Sequence changes in a minibinder against the NADH-quinone reductase subunit F of Negativicutes

The target is the Na(+)-translocating NADH-quinone reductase subunit F from Negativicutes, or possibly one domain of it. The chosen site poses a mixed chemical problem. An exposed strand offers its backbone for pairing, greasy and aromatic side chains lie on either side of it, and the surrounding loops are polar, with charged residues of both signs nearby. A binder has to cover the nonpolar surface without leaving the polar groups at its rim unsatisfied. Structures and outcomes alike are computed: each verdict below condenses how a structure prediction model sees the interface, and nothing here is measured at the bench.

Target sequence: MPQLMTKEEIHEFGLQILSRYLEANAYEIEMMHPNMQMFPHIIAKKNGQLVFIIAATDVYPNKGSFADSEKAALLENAAKFDAQAACAYLGIANAAGAKAKDKELCGKAYKNANFLTDFGGLEFIYFKD
Starting binder sequence: LPFSPDGRVLIITLNDDELDEEEIEEIAKEIAEEWKEEFKEFIKNGGEIIVLTLSGKYVKIRRFLFS

In silico complex, binder last:
Amino acid sequence: MPQLMTKEEIHEFGLQILSRYLEANAYEIEMMHPNMQMFPHIIAKKNGQLVFIIAATDVYPNKGSFADSEKAALLENAAKFDAQAACAYLGIANAAGAKAKDKELCGKAYKNANFLTDFGGLEFIYFKD
Amino acid sequence: LPFSPDGRVLIITLNDDELDEEEIEEIAKEIAEEWKEEFKEFIKNGGEIIVLTLSGKYVKIRRFLFS
Repeated sequence: MPQLMTKEEIHEFGLQILSRYLEANAYEIEMMHPNMQMFPHIIAKKNGQLVFIIAATDVYPNKGSFADSEKAALLENAAKFDAQAACAYLGIANAAGAKAKDKELCGKAYKNANFLTDFGGLEFIYFKD
Repeated sequence: LPFSPDGRVLIITLNDDELDEEEIEEIAKEIAEEWKEEFKEFIKNGGEIIVLTLSGKYVKIRRFLFS
């Protein structure tokens, strides 16, 4: 039986995907931590501007999410460093499931599988007041 | 596609770090053909589709759909 990725492995996989996407889009990765609980997960820089990024990755049919308190804490920390704050929400689906149009298999995040990842771009957050 | 067609980024991740640029392009071409109509619709709605290896090689699917 192939093994499913753990929650921590899914997070690490999502960070790896996101970091490659960021590099392909002219971001320079300054720091990346694999620990889910250590915010920010990524510090990146583009055109001289730092961005503190948290990323949440979940398996089809779900996408990652963050609580409002988590986003508020990120924004406060980013502001201390004159950085922008952004969230990345990723959803991964087993590519074999997508090819076979098998919704159950889409949700099987097996180690070493190929994946389709739905990602909406960085969602920047700002002080509302 | 297994996710919403909201015109966002779809990343197809290949779990093979030894693929060279020609191999990833050929695989991407095959993927583009297999999903041709769905990918065209996704891109027409403003989406972007990337085939990506974990080593960081990538190719945009668009080039195999509209030319």

In the starting model, the binder's first strand runs along the target strand from F115 to F119. Binder residues V9, I11 and T13 form backbone hydrogen bonds with target F119, T117 and F115. Binder V9 and I11 also cover target Y21, I12 covers L116, and L54 sits against F13 and Q16. At one end, binder F3 lies among target Y60, G91, I92, A93 and D118; at the other, binder N15 hydrogen-bonds with target N112. Binder W35, beside the helix, covers target A98 and K99. This design is the first incumbent.

The binder is altered by I12K. Its predicted grip on the target is thereby loosened by a wide margin, and the incumbent stays. I12 lies in the first strand and rests against target L116. The model finds no settled placement for K12, so its new contacts cannot be read. A plausible reason is that a charged lysine is a poor partner for a leucine.

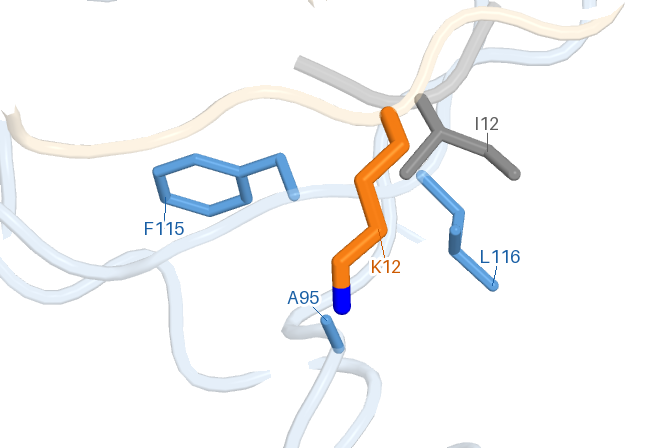
Close-up of I12K with the old side chain in gray, the new one in orange, and target residues A95, F115 and L116 in blue. In every panel, a dashed line is a polar contact in that particular model; only those that persist from model to model count as bonds in the text.

The V9Q variant shows reduced predicted binding to the target, and the incumbent is retained. V9 covers target Y21 and F119 while its backbone pairs with F119. The position of Q9 is not predicted with confidence. Glutamine can still offer a backbone for pairing, so the likelier cost is a polar side chain placed against two aromatic ones.

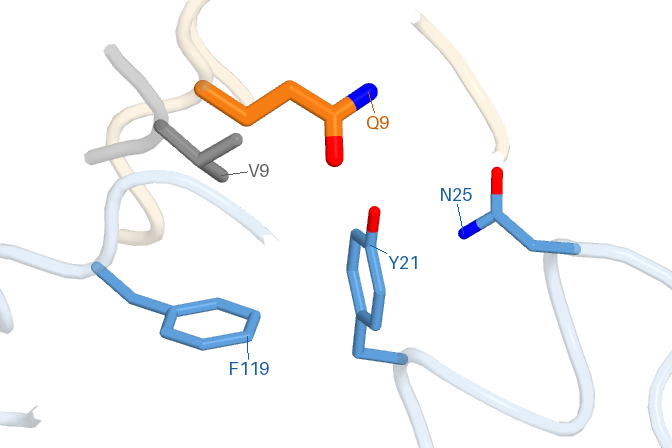
Close-up of V9Q, with target residues Y21, N25 and F119.

With Y58F, this binder is predicted to grip the target worse, and the incumbent does not change. Y58 is in the third strand and rests on target A24. The mutation removes only a hydroxyl group, yet the model no longer places the residue reliably. The listed contact does not explain the loss; the hydroxyl may matter in a way that the contacts do not show.

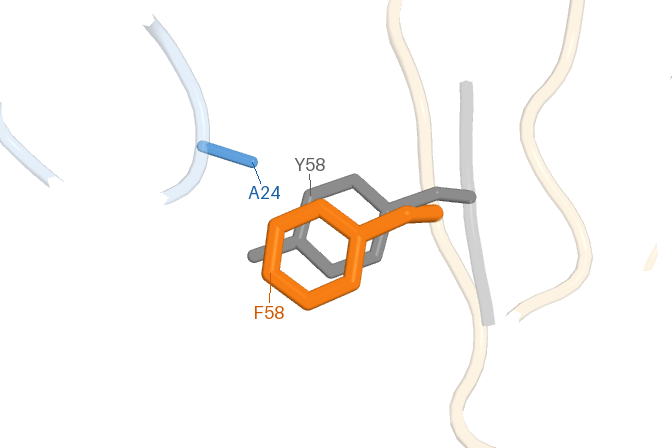
Close-up of Y58F, with target residue A24.

The binder is altered by S4R/W35V/S55W. Its grip on the target is thereby loosened, according to the prediction, and the incumbent stands. W35 covers target A98 and K99, whereas S4 and S55 only graze D118 and R20. None of the three replacements settles clearly. Losing the broad tryptophan surface may contribute, but the three mutations arrive together and none can be blamed alone.

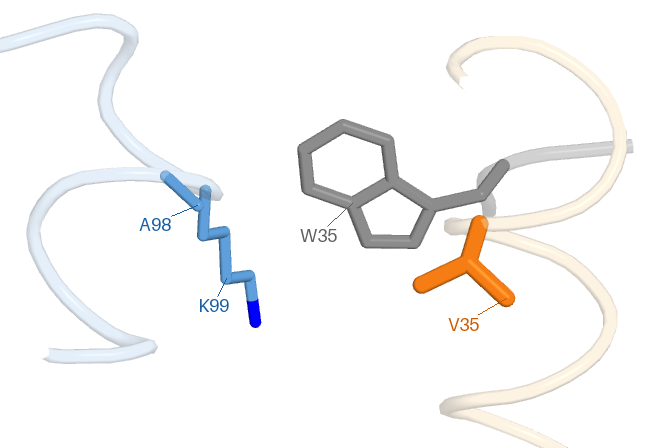
Close-up of W35V, with target residues A98 and K99.

The S55Y variant shows reduced predicted binding to the target, so the incumbent remains. S55 is a small loop residue with only slight contact to target R20. Y55 brings a large aromatic ring to this spot, but the model does not commit to where it goes. Bulk may simply be hard to accommodate here, an inference from size alone.

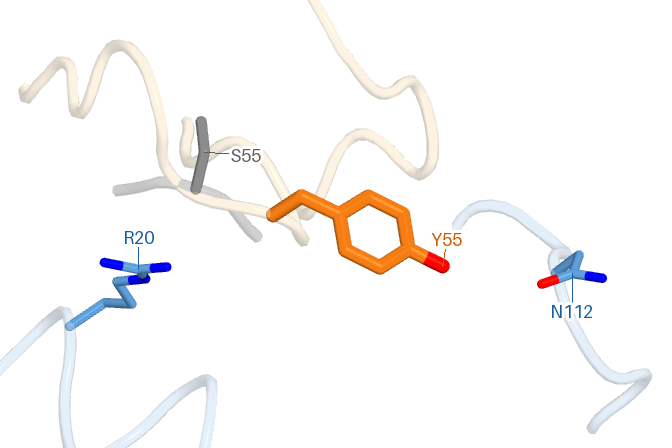
Close-up of S55Y, with target residues R20 and N112.

With L10Q/N15H/E48D, this binder is predicted to grip the target worse, and the incumbent is kept. N15 is the richest of the three positions: its side chain hydrogen-bonds with target N112, including that residue's backbone, and its own backbone bonds to N114. L10 lightly touches L116, T117 and D118, and E48 lightly touches Y21. The new side chains have no dependable placement. Loss of the asparagine's hydrogen bonds is one possible cause, though the variant does not isolate it.

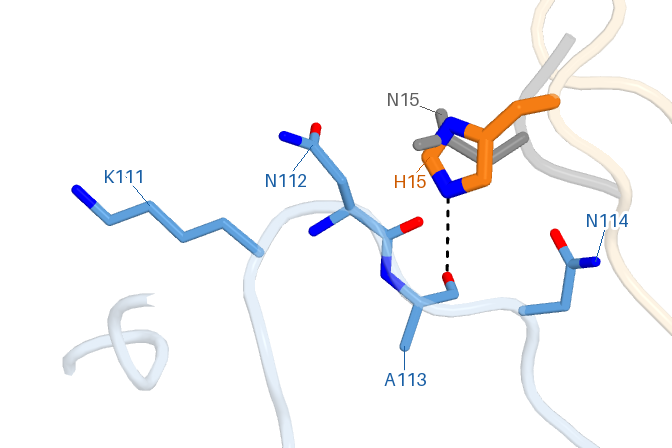
Close-up of N15H, with target residues K111, N112, A113 and N114.

The binder is altered by V9N/I11L/L14N. Its predicted grip on the target is thereby loosened, and the incumbent holds its place. V9 and I11 both cover target Y21, with V9 also on F119 and I11 on I17; L14 makes only marginal contact with N114. All three new residues are left uncertain in the model. V9N again puts a polar side chain against aromatic rings, which fits the result of V9Q, but the shares of I11L and L14N remain unknown.

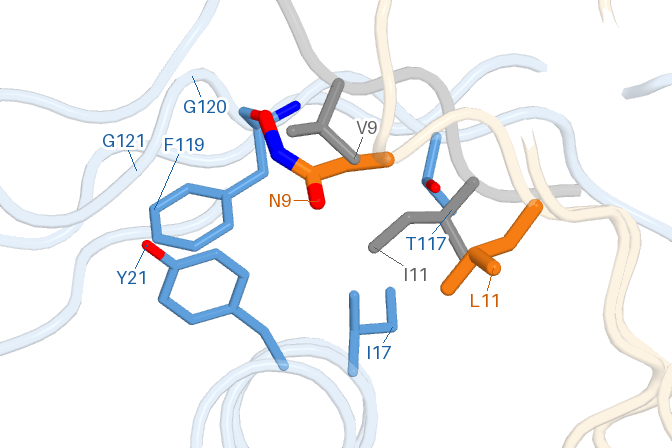
Close-up of V9N and I11L, with target residues I17, Y21, T117, F119, G120 and G121.

The L54S variant shows reduced predicted binding to the target, and the incumbent carries on. L54 is a loop residue whose side chain covers target F13 and Q16 and whose backbone bonds to R20. S54 has no clear position in the model. Serine is smaller and more polar, so it probably covers less of the phenylalanine.

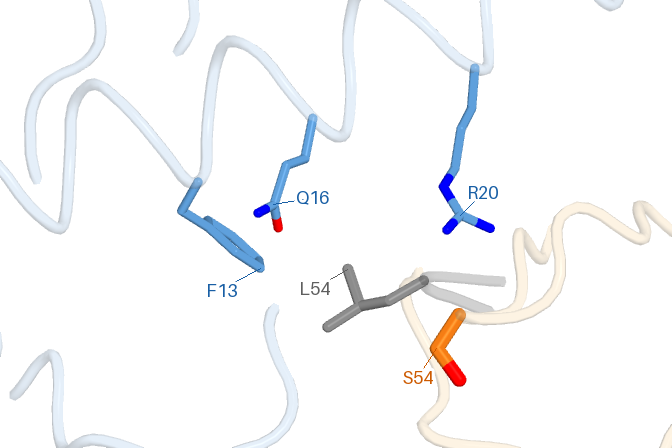
Close-up of L54S, with target residues F13, Q16 and R20.

With F3Y/R8H/I31Y, this binder is predicted to grip the target better, and it becomes the incumbent. F3 already sits among Y60, G91, I92, A93 and D118. Y3 keeps most of that packing, extends it to target P61 and K63, and adds side-chain hydrogen bonds to the backbones of Y60, N62 and I92. On the helix, I31 has no steady partner, while Y31 covers A95 and K99. H8 touches G120 just as R8 does. An aromatic ring with a hydroxyl appears to suit the mixed surface around position 3, but the three mutations share the credit.

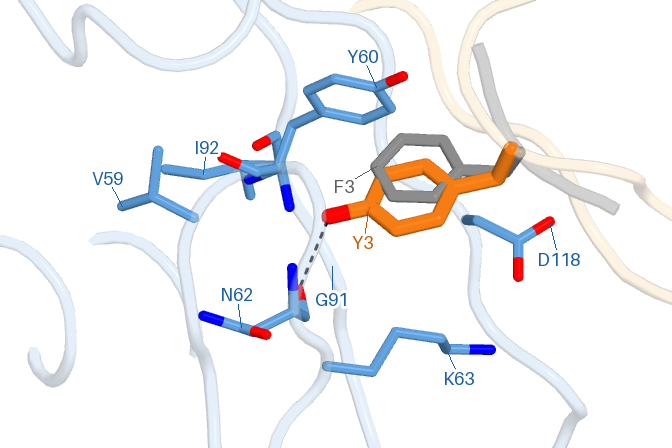
Close-up of F3Y, with target residues V59, Y60, N62, K63, G91, I92 and D118.

The binder is altered by H8K. Its grip on the target is thereby tightened, the model predicts, and the variant is the new incumbent. Position 8 is in the first strand, and K8 rests on target G120 exactly as H8 does. The only listed gain is distant, where L54 now also reaches I17. The local contact therefore does not explain the improvement, although lysine's positive charge may suit a rim that includes the acidic D118.

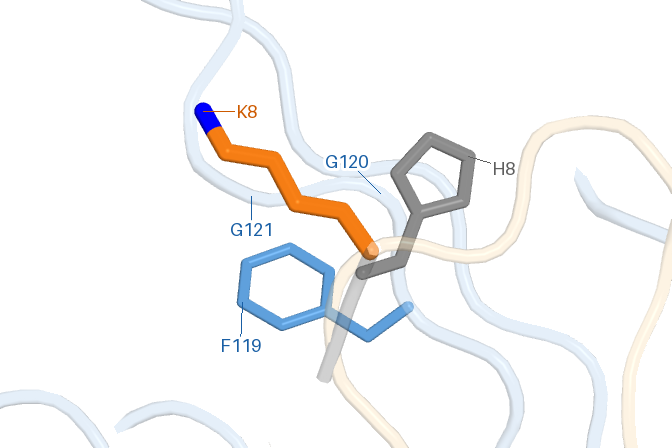
Close-up of H8K, with target residues F119, G120 and G121.

The K8V variant shows much reduced predicted binding to the target, and the incumbent with K8 stays. V8 still touches G120, so the local contact looks unchanged. The losses lie elsewhere: I11 leaves Y21, Y31 leaves K99 and L54 leaves I17. Valine is uncharged and shorter than lysine, which may make it unsuitable at this edge, but how that connects to the distant losses is unclear.

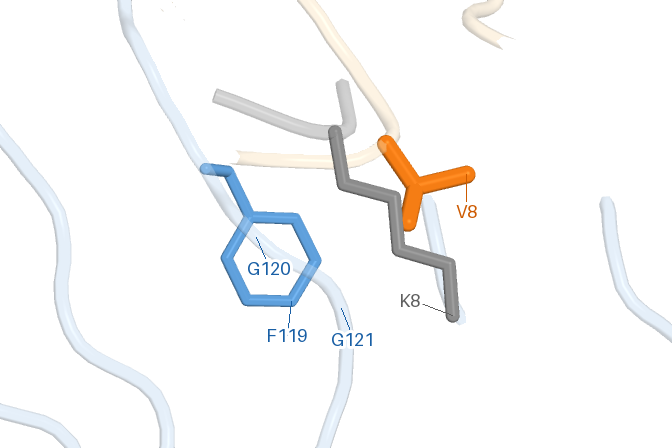
Close-up of K8V, with target residues F119, G120 and G121.

With L54Q, this binder is predicted to grip the target worse, and the incumbent is unchanged. L54 now covers F13, Q16 and I17, but Q54 only skims Q16 and R20. I11 also loses Y21. Two gains, T13 against I17 and a hydrogen bond from Y31 to N114, do not make up the difference. As with L54S, a polar side chain seems a poor replacement for leucine on this greasy patch.

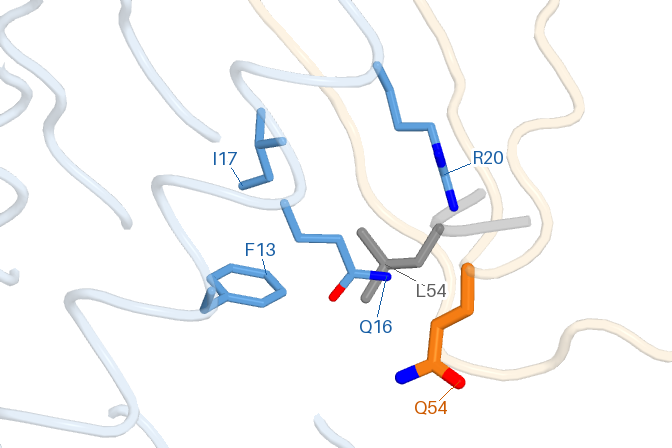
Close-up of L54Q, with target residues F13, Q16, I17 and R20.

The binder is altered by L52Q. Its predicted grip on the target is thereby loosened, and the incumbent remains in force. L52, in the second strand, lies against target R20. Q52 instead makes a side-chain hydrogen bond to the backbone of I17, while nearby L54 loses its packing on I17. The new hydrogen bond probably does not repay the nonpolar contact given up.

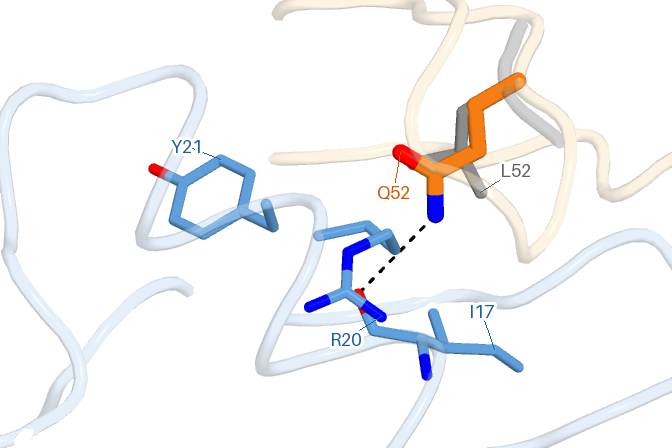
Close-up of L52Q, with target residues I17, R20 and Y21.

The V9Q/N15R/Y58F variant shows much reduced predicted binding to the target, and the incumbent survives. Q9 and F58 keep the contacts of V9 and Y58, so contact alone does not reveal their cost; each mutation also fares worse when made singly in the starting design. R15 touches F13 and N112 but loses the asparagine side chain's hydrogen bond to the backbone of N112. Y31 also leaves A95 and K99, and L54 leaves Q16. The exchange at position 15 may hurt, but the combination hides its share.

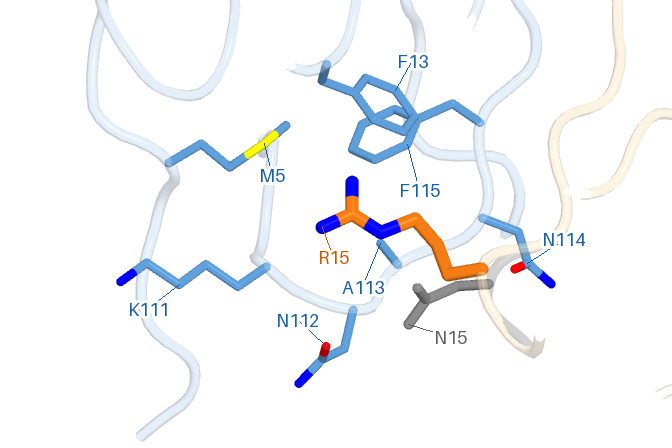
Close-up of N15R, with target residues M5, F13, K111, N112, A113, N114 and F115.

With F64E, this binder is predicted to grip the target better, and it takes over as the incumbent. Neither F64 nor E64 has a steady partner on the target. The gains appear elsewhere in the binder: E48 now covers Y21 and hydrogen-bonds to N25, and K60 also bonds to N25. These extra polar contacts fit the improvement, but why a mutation at position 64 brings them about is not evident.

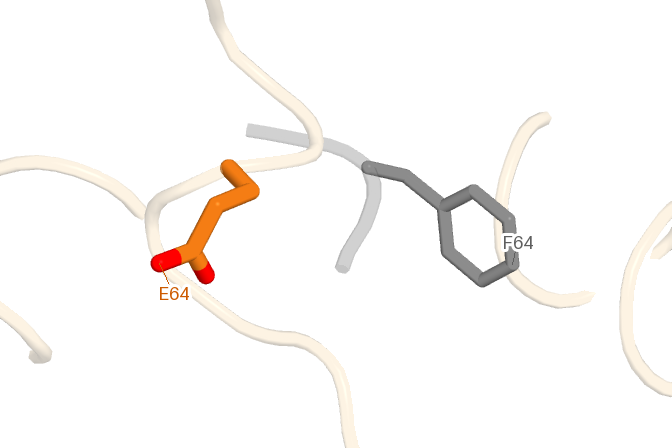
Close-up of F64E, with the old binder laid onto the new pose and no target residue close enough to be drawn.

The binder is altered by Y3E/T13W/Y58F. Its grip on the target is thereby greatly loosened in the prediction, and the incumbent stays. E3 loses every steady contact that Y3 makes, including the hydrogen bonds to the backbones of Y60, N62 and I92. W13 gains packing on Q16, I17 and F115 and keeps its backbone pairing, while F58 touches Y21 as well as A24. Added bulk at 13 does not rescue the variant. The emptied pocket at position 3 is the clearest loss, though not an isolated cause.

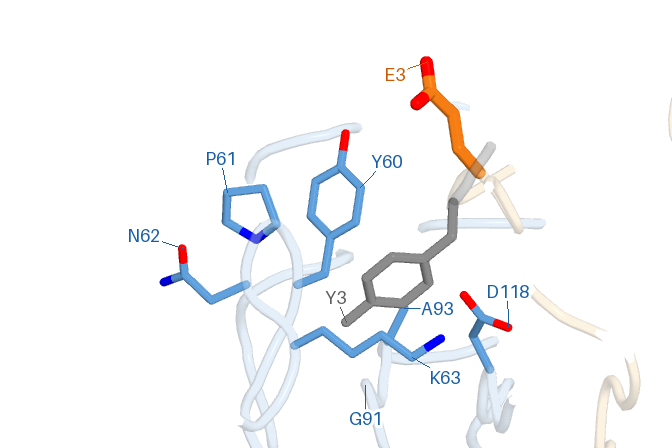
Close-up of Y3E, with target residues Y60, P61, N62, K63, G91, A93 and D118.

The best design overall is therefore the F64E variant, which differs from the start by F3Y/R8K/I31Y/F64E and is predicted to bind far better than it.

Final binder sequence: LPYSPDGKVLIITLNDDELDEEEIEEIAKEYAEEWKEEFKEFIKNGGEIIVLTLSGKYVKIRRELFS

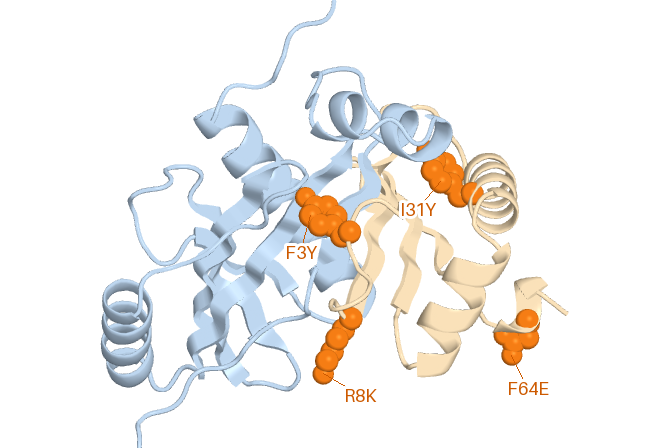
The whole final complex, with the target in pale blue, the binder in pale orange, and the side chains that differ from the start as orange spheres.

Taken together, the predictions favor a binder that pairs its first strand with target residues F115 to F119 and keeps nonpolar side chains where that strand meets greasy surface. I12 should stay nonpolar against L116, and V9 should not become polar beside Y21 and F119. L54 and L52 are best left as leucines near F13, I17 and R20, since the polar replacements tried there all fare worse. Y58 is worth keeping even though its contact with A24 does not say why, and position 55 is better small than aromatic.

At the rim, the needs change. Tyrosine at position 3 combines packing with hydrogen bonds to the target's backbone, and tyrosine at 31 adds cover over A95 and K99, although both arrive in one combined variant. Lysine is favored over histidine and valine at position 8, and glutamate over phenylalanine at 64, for reasons the contacts leave open. N15 and W35 look valuable for their contacts with N112 and with A98 and K99, but they are changed only in combinations, so that advice is tentative. What to avoid, on these predictions, is polar or charged side chains against the nonpolar patches, and any trade of well-packed surface for a lone new hydrogen bond.